# A minibinder interface on a bacterial Activator of Hsp90 ATPase 1 family protein

Target sequence: MTDKFNAAARKGRVIIEGDHATIIFERLLHHAPELVWNAITNPEELKEWLMCSSAKIDGRTGGSVDMVSGPAQFHATGKILTWDPPRVYEHEWKVAAVPHMPNGEEAIFRYELAPQGEDTLLTVTYRRLTAQTARGFAPGTHVLLDRLEAQLDDAPLPGWMPRFEELIALYPAWSN

Starting binder sequence: MSLGYEKLSPERKKELKDLLKKYKEYLIEKEGLKDDVDVADIFYAAGFTAEEMIEFLKNFFKKQ

Folding the sequences together gives this model.
């Protein structure tokens, strides 16, 4: 736990309410909001940290997203609810039922970029996830945000599997 | 993309099932996991393919 990604300090919050959940991460990034905005909206950037093999983003409120991303390559589609560069990017994240997500998802993903001097406070909020998906997405999103920071820092990105193994104990959502 | 479970040979499918059962038993004993939790679904939701799950679990038990 002596690497630049002190896991405990970077842990997200998981709020479970019945069958649904919200995951919230806050990360102070030592980069300007415009650079962070590019990293979270540009398909070439998303290819690396988000493991996004395909991204079509019609960047406007009322536009659309169509992306295949993450280690499981979920195919998500949805409407962009807020496009306010470089401050707010919010979109639906709808996945039809597939074997590894048998009930699908109809979630909302929100990214807020608040300038703090020369830095950016990034708040990531994934809401309306099913509770079962949130139990896996909490540590998984932690890994992906660590990869985003490394990419912004022009540093080697942590491997998804090894980093997940290091982090999983911080998220005891499957224990009492 | 599918997580690749259906592309596994019958032998690999059995291996994964055995590893998941062993891991669930470990979590129940060592971490207090409730028996009604489907551990495979949590891994799938976290984005593991079937092959990645096998490799993760094999490494986990090698370290024990």
């Amino acid at each position: 736990m002596t690497d630049k990604f002190n896991a405990a300090a970077r842990k997200g919050r998981v709020i479970i309410e019945g069958d649904h959940a919200t995951i919230i991460f806050e990360r102070l990034l030592h980069h300007a909001p415009e650079l962070v905005w590019n990293a979270i909206t540009n398909p070439e950037e998303l290819k690396e940290w988000l493991m996004c093999s395909s991204a079509k983003i019609d960047g406007r409120t009322g536009g659309s997203v169509d992306m295949v991303s993450g280690p499981a390559q979920f195919h998500a589609t949805g409407k962009i609810l807020t496009w306010d560069p470089p401050r707010v990017y919010e979109h639906e994240w709808k996945v039809a039922a597939v074997p590894h997500m048998p009930n699908g998802e109809e979630a909302i993903f929100r990214y807020e970029l608040a300038p703090q001097g020369e830095d950016t406070l990034l708040t990531v909020t994934y809401r309306r996830l099913t509770a079962q998906t949130a139990r896996g997405f909490a540590p998984g999103t932690h890994v992906l945000l660590d990869r985003l920071e490394a990419q912004l820092d022009d540093a080697p990105l942590p491997g998804w599997m090894p980093r997940f193994e290091e982090l999983i104990a911080l998220y005891p959502a499957w224990s009492n | 993309m599918s997580l690749g479970y259906e592309k596994l040979s019958p032998e690999r499918k059995k291996e994964l099932k055995d590893l998941l059962k062993k891991y669930k038993e470990y979590l129940i004993e060592k971490e207090g996991l409730k028996d009604d939790v489907d551990v495979a679904d949590i891994f799938y939701a976290a984005g593991f393919t079937a092959e990645e799950m096998i490799e993760f679990l094999k490494n986990f038990f090698k370290k024990q």

The site on the target comprised helical residues between Gln132 and Gly140 and between Trp160 and Ile168, strand residues including Phe74 and Trp93, and loops around Ala72, His100 and Trp174. The binder had 64 residues, so all higher residue numbers below belong to the target. All structures and binding effects described here were computed, and none was measured. Each mutant was compared with the current lead, initially the starting design, which had no reliable modelled pose.

## Helix 2 and the following loop

The first mutant, G47N, replaced a glycine in the loop after the binder's helix 2, for which no contacts could yet be assigned. It underperformed in silico. The binder still lacked a credible placement, so contacts offered no explanation.

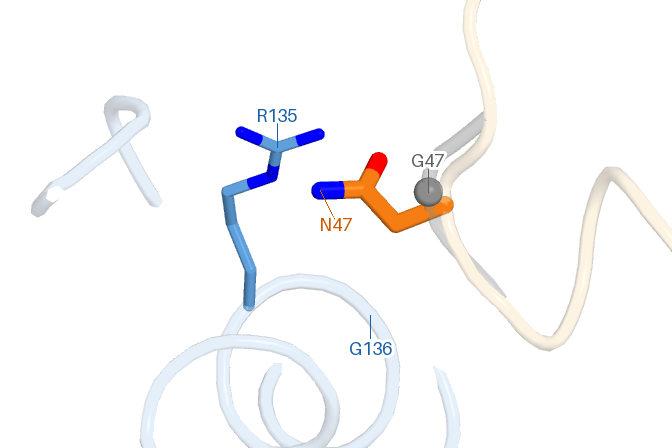
G47N near target Arg135 and Gly136, with the old binder superposed on the new pose; the old residue is gray, the new orange and the target blue. Throughout, dashed lines are the polar contacts of just the one model drawn; the discussion ignores those that don't recur across predictions.

A45W and E52M were introduced together in helices 2 and 3 of the still unplaced binder. The modelled interface improved greatly, and this mutant became the current lead. Trp45 lay against the target's Phe74, Trp93, Val95, Gly104, Glu105, Thr133 and Phe137, while Met52 met Pro71, Trp160 and Met161. Filling an aromatic-rich pocket and exchanging a charge for a nonpolar chain probably anchored the binder, although the two contributions were not separated.

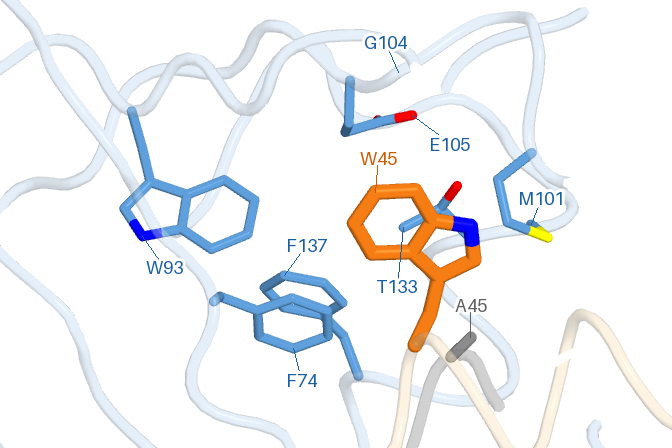
A45W with target Phe74, Trp93, Thr133 and Phe137.

## The surface around Met161

F56M altered a helix 3 residue that rested on the target's Met161, Phe164 and Glu165. The replacement was predicted to be deleterious. Methionine reached the same partners, suggesting that a broad, rigid ring covered them better than a slender chain.

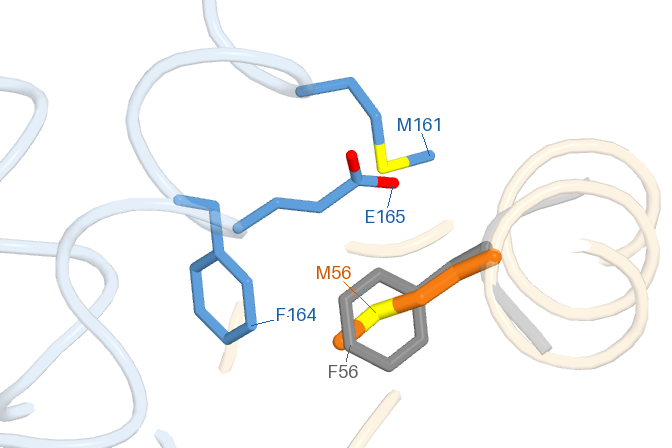
F56M with target Met161, Phe164 and Glu165.

The next mutant combined A46N with F48L. Binder Ala46 had touched Gly136 and Phe164, and the loop residue Phe48 had touched Trp160, Met161 and Phe164. The modelled interface deteriorated. Asn46 hydrogen-bonded to the backbone of Gly136 and Gly140, and through its own backbone to Trp160, but the pose shifted. Leu48 retained only Met161, and Trp45 lost Trp93. New contacts with His100 came alongside losses at Met101, and the added hydrogen bonds apparently did not repay the disturbed packing.

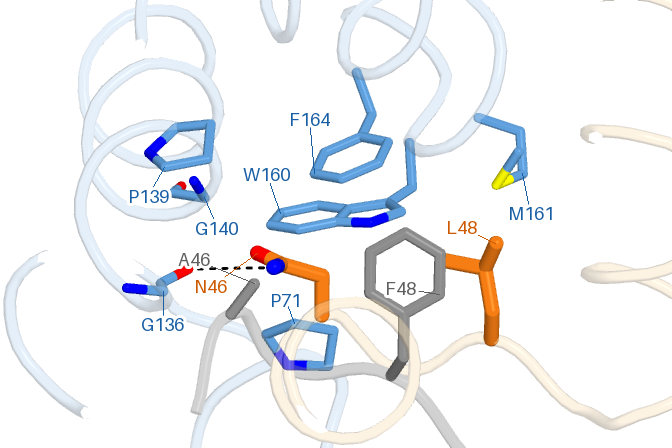
A46N and F48L with target Gly136, Gly140, Trp160, Met161 and Phe164.

F48M changed only the phenylalanine lying on Trp160, Met161 and Phe164. This mutant outperformed the current lead in silico and succeeded it. Met48 kept all three partners, and the neighbouring Thr49 gained contact with target Ala72. A less bulky nonpolar side chain may have let the binder loop settle more closely.

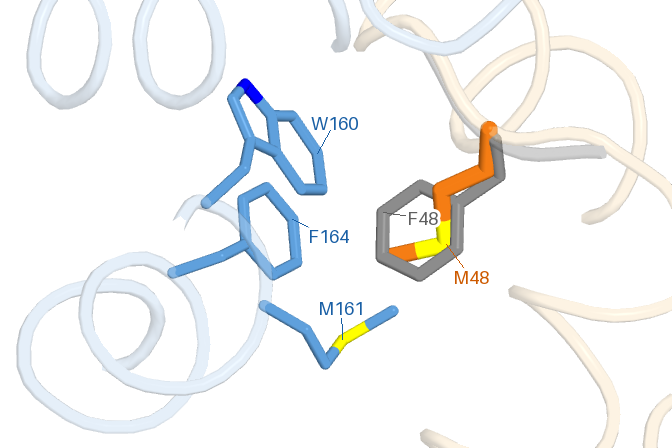
F48M with target Trp160, Met161 and Phe164.

## The His100 loop and the Trp93 pocket

E6Q, D38I, D41Y and Y44H were tested together. Binder Glu6 had hydrogen-bonded to His100, the backbone of Asp38 had bonded to Gln132, Asp41 had touched Met101, and Tyr44 had covered Phe74 and Met101. The set was predicted to be strongly deleterious. No dependable pose remained, and the loss could not be traced to one replacement.

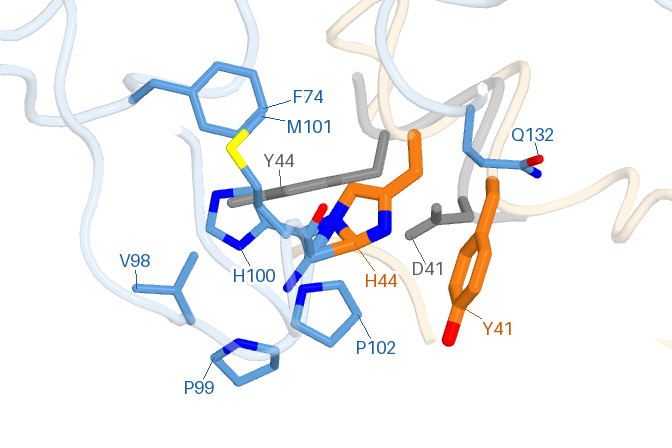
Y44H and D41Y with target Phe74, His100, Met101 and Gln132.

Another mutant carried E31L, I42L, W45L and A46H. Glu31 had contacted target Trp174, partly through a backbone hydrogen bond, and Ile42 had leaned on Gln132 and Arg135. Trp45 had filled the pocket, with Ala46 against Gly136 and Phe164. The modelled interface deteriorated sharply, and the placement became uncertain. Underfilling the pocket and crowding Gly136 were both plausible causes.

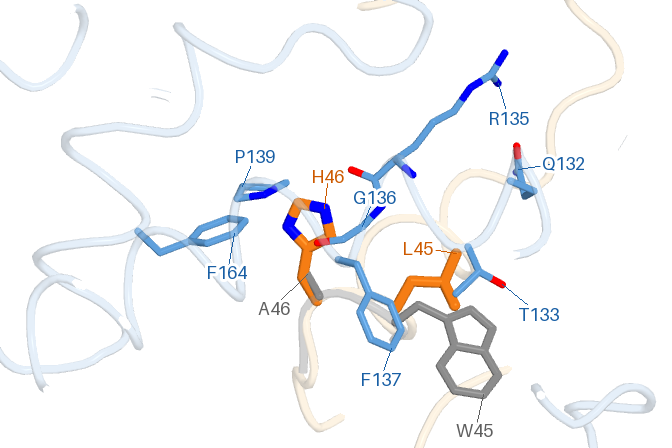
W45L and A46H, superposed on the earlier design's pose, with target Thr133, Gly136, Phe137 and Phe164.

W45Y alone exchanged the indole among Phe74, Trp93 and Phe137 for a phenol. It underperformed by a wide margin in silico. This single replacement abolished the well-defined pose, suggesting that aromaticity was insufficient and that the pocket needed the size and shape of tryptophan.

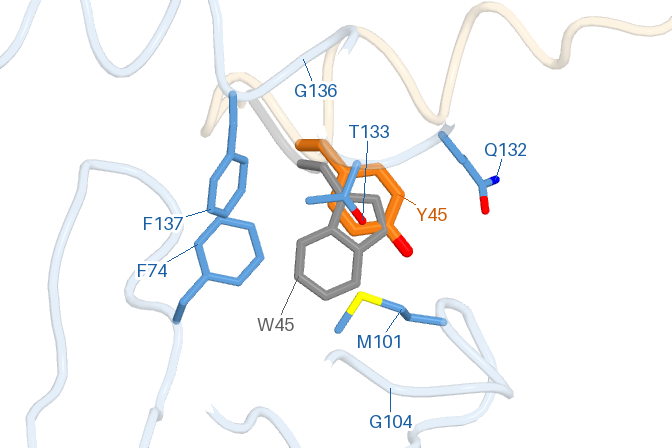
W45Y with target Phe74, Thr133 and Phe137.

## The Trp174 edge and adjoining surfaces

E6N, G32I, I42W and M48F altered four separate binder contacts: Glu6 with His100, Gly32 marginally with Trp174, Ile42 with Gln132 and Arg135, and Met48 with the Trp160 patch. The combination was predicted to be deleterious. Asn6 kept the hydrogen bond, Ile32 met Trp174, and Trp42 bonded to the Arg135 backbone while spreading over Gly136, Phe164, Ile168, Ala173 and Trp174. Phe48 retained the partners of methionine, but Thr49 lost Ala72, and Trp45 lost Phe137 while gaining a hydrogen bond to Thr133. Undoing the favourable F48M and disturbing the pocket may have outweighed the wider coverage.

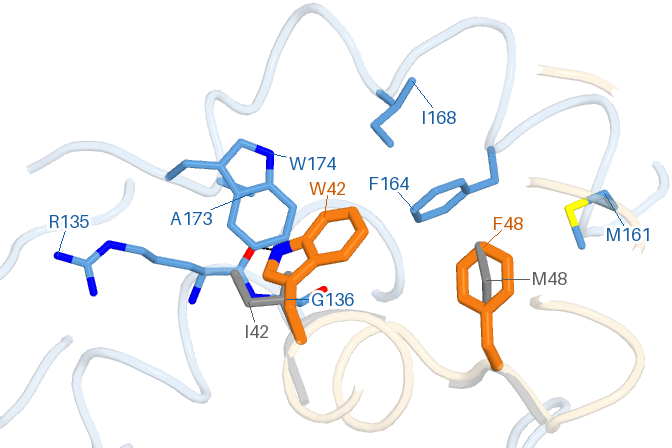
I42W and M48F with target Arg135, Met161, Phe164 and Trp174.

L27Y and Y44W enlarged helix 1 residue Leu27, which touched Trp174, and helix 2 residue Tyr44, which touched Phe74 and Met101. The modelled interface deteriorated markedly. Both new rings kept those partners and Trp45 gained a hydrogen bond to Thr133, yet Glu6 lost His100 and Thr49 lost Ala72. Added bulk may have unseated the binder's edges, although these small differences did not fully explain so large a decline.

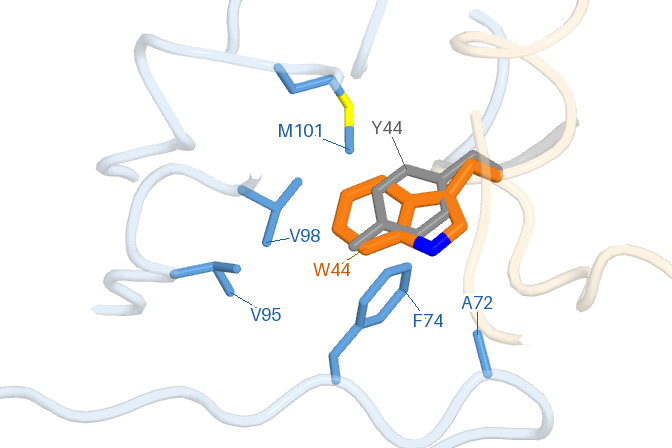
Y44W with target Ala72, Phe74 and Met101.

G32A, Y44E, F56L and K63L were then combined. Binder Gly32 and Lys63 had only grazed Trp174 and Glu165, respectively, whereas Tyr44 had covered Phe74 and Met101, and Phe56 had covered Met161, Phe164, Glu165 and Ile168. The mutant fell far short of the current lead in silico and could not be placed reliably. Removing two rings, one in favour of a charge beside nonpolar residues, was a likely cause.

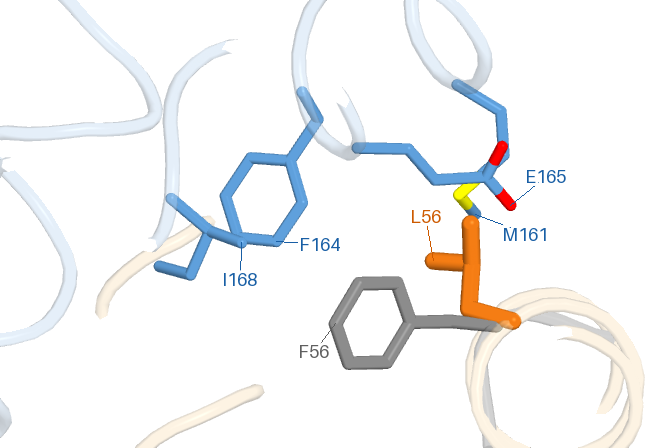
F56L, superposed on the earlier design's pose, with target Met161, Phe164, Glu165 and Ile168.

## The Trp160 patch and helix 3

M48I introduced a branched side chain where binder Met48 spanned Trp160, Met161 and Phe164. It was predicted to be highly deleterious. Ile48 reached only Phe164, and Thr49 lost Ala72. Branching next to the backbone probably restricted its reach, so hydrophobicity alone did not suffice.

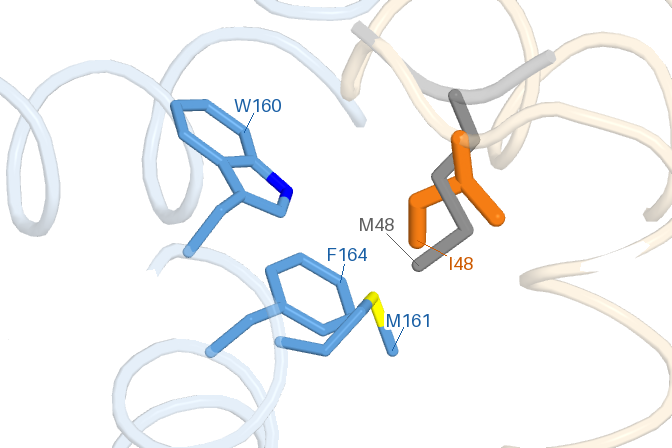
M48I with target Trp160, Met161 and Phe164.

L3I, I42K, W45Y and M48F formed the next mutant. Leu3 had no persistent target contact, Ile42 touched Gln132 and Arg135, and Trp45 and Met48 occupied the pocket and the Trp160 patch. The modelled interface deteriorated severely, leaving no trustworthy pose. W45Y had done as much alone, so little could be learned about its companions.

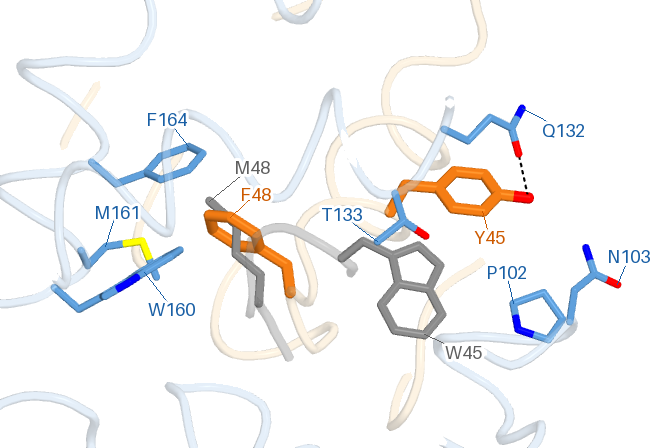
W45Y and M48F with target Thr133, Trp160, Met161 and Phe164.

E55L replaced a helix 3 glutamate that only brushed target Met161. The change was predicted to be neutral, and the current lead was retained. Leu55 made no lasting contact, presumably because the position lay too far out for a nonpolar side chain to help.

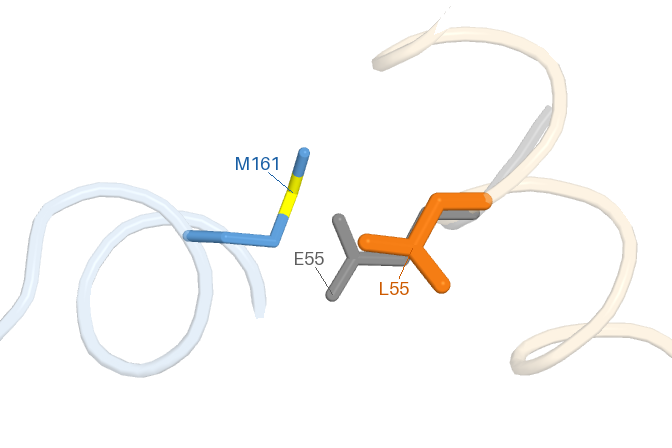
E55L with target Met161.

## The Gly136 face and its neighbours

L27F, Y44F, A46M and M48L were applied together. Binder Leu27 had touched Trp174, Tyr44 had touched Phe74 and Met101, Ala46 had faced Gly136 and Phe164, and Met48 had covered the Trp160 patch. This mutant underperformed badly in silico, and its placement was unresolved. Although all four new residues were nonpolar, methionine may have been too long for the space at position 46.

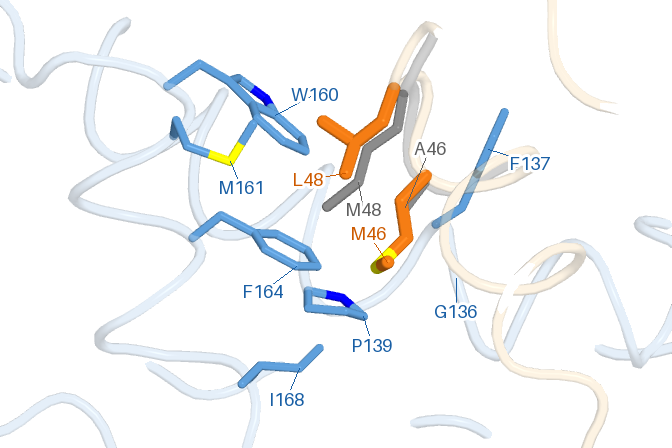
A46M and M48L with target Gly136, Trp160, Met161 and Phe164.

In the mutant bearing E31F, L33I, D41M and A46Y, the original Glu31 and Leu33 had contacted Trp174, Asp41 had contacted Met101, and Ala46 had faced Gly136 and Phe164. A strongly deleterious effect was predicted. No convincing pose survived. A tyrosine could have collided with the target helix at Gly136, but the other replacements could not be excluded.

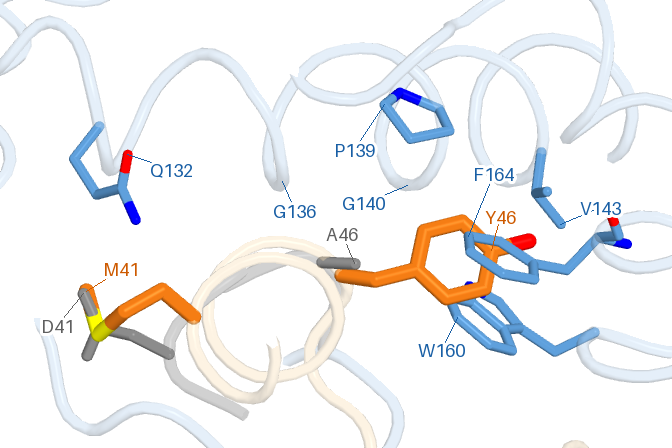
A46Y and D41M, superposed on the earlier design's pose, with target Gln132, Gly136, Gly140 and Phe164.

A40G, F43M, M48L and M53K followed. Binder Ala40 and Met53 had no stable target contacts, Phe43 only skimmed Phe164, and Met48 lay on Trp160, Met161 and Phe164. The set was predicted to be beneficial and became the current lead. Gly40 and Lys53 stayed clear of the target, Leu48 kept all three partners, and Met43 reached Trp174. Tyr23 gained a hydrogen bond to Trp174, which Leu33 no longer touched, while Glu31 met Pro172 and bonded to the Ala173 backbone. A better fit around the target's C-terminal loop probably contributed, though no replacement could be credited alone. Leucine was evidently tolerated at position 48, casting suspicion on its earlier companions, which had each time included a larger residue 46.

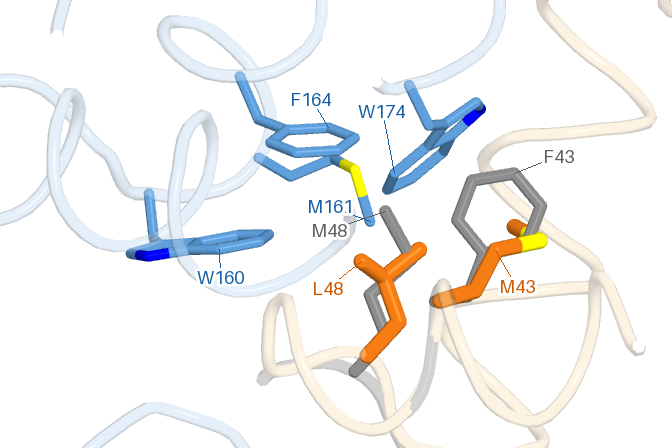
M48L and F43M with target Trp160, Met161, Phe164 and Trp174.

L33M and A46L altered binder Leu33, now against Ala173, and Ala46, now enclosed by Gly136, Phe164 and Trp174. The modelled interface deteriorated substantially. The binder lost its defined placement, again consistent with crowding at position 46, although L33M was not tested separately.

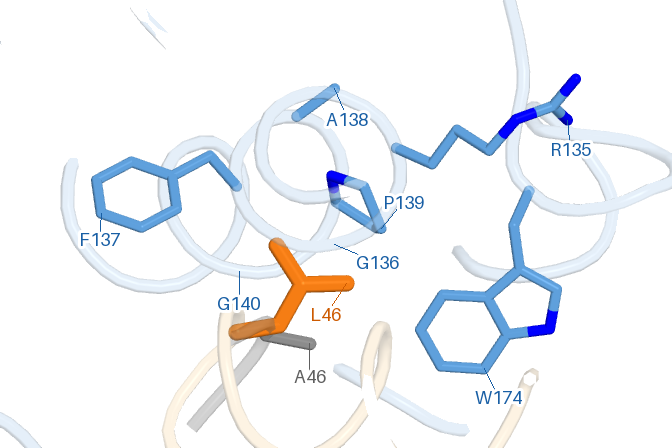
A46L, superposed on the earlier design's pose, with target Gly136, Phe137 and Trp174.

## What the target asks of a binder

The best design overall carried A40G, F43M, A45W, F48L, E52M and M53K relative to the start, which it far outperformed in silico, with a confidently predicted interface.

Final binder sequence: MSLGYEKLSPERKKELKDLLKKYKEYLIEKEGLKDDVDVGDIMYWAGLTAEMKIEFLKNFFKKQ

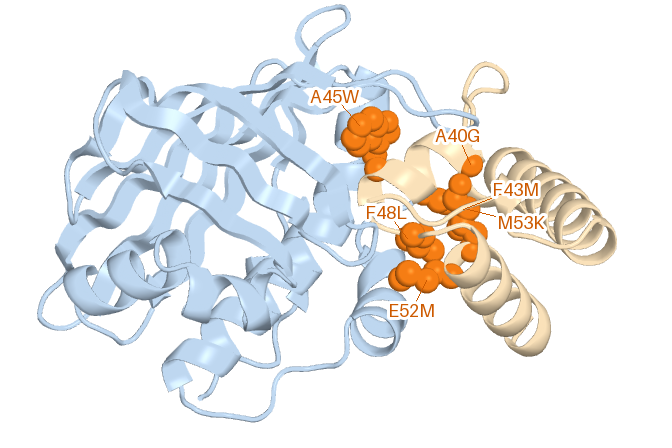
The final complex, with the target pale blue, the binder pale orange and side chains that differ from the start as orange spheres.

The predictions favoured tryptophan at binder position 45, in the pocket formed around target Phe74, Trp93, Val95 and Phe137, where even tyrosine was a poor substitute. On the Trp160, Met161 and Phe164 surface, they favoured methionine or leucine at 48 and phenylalanine at 56, with Met52 alongside. Alanine appeared best suited to position 46, opposite Gly136. Every larger residue there accompanied a decline, although always with other replacements.

Around this core, binder Tyr44 covered Phe74, Met101 and Pro102, and Tyr23, Leu27, Ile42 and Met43 gathered around Trp174. Hydrogen bonds linked binder Glu6 to His100, Tyr23 to Trp174, Glu31 to the Ala173 backbone and Asn59 to Glu165, while the Gly47 backbone paired with that of Ala72. Their individual value was not established.

The predictions argued against a smaller residue at 45, isoleucine at 48 and loss of the ring at 56 and, more tentatively, against added bulk at 46 or replacement of Tyr44. Extra peripheral contacts were not enough where the core packing was disturbed.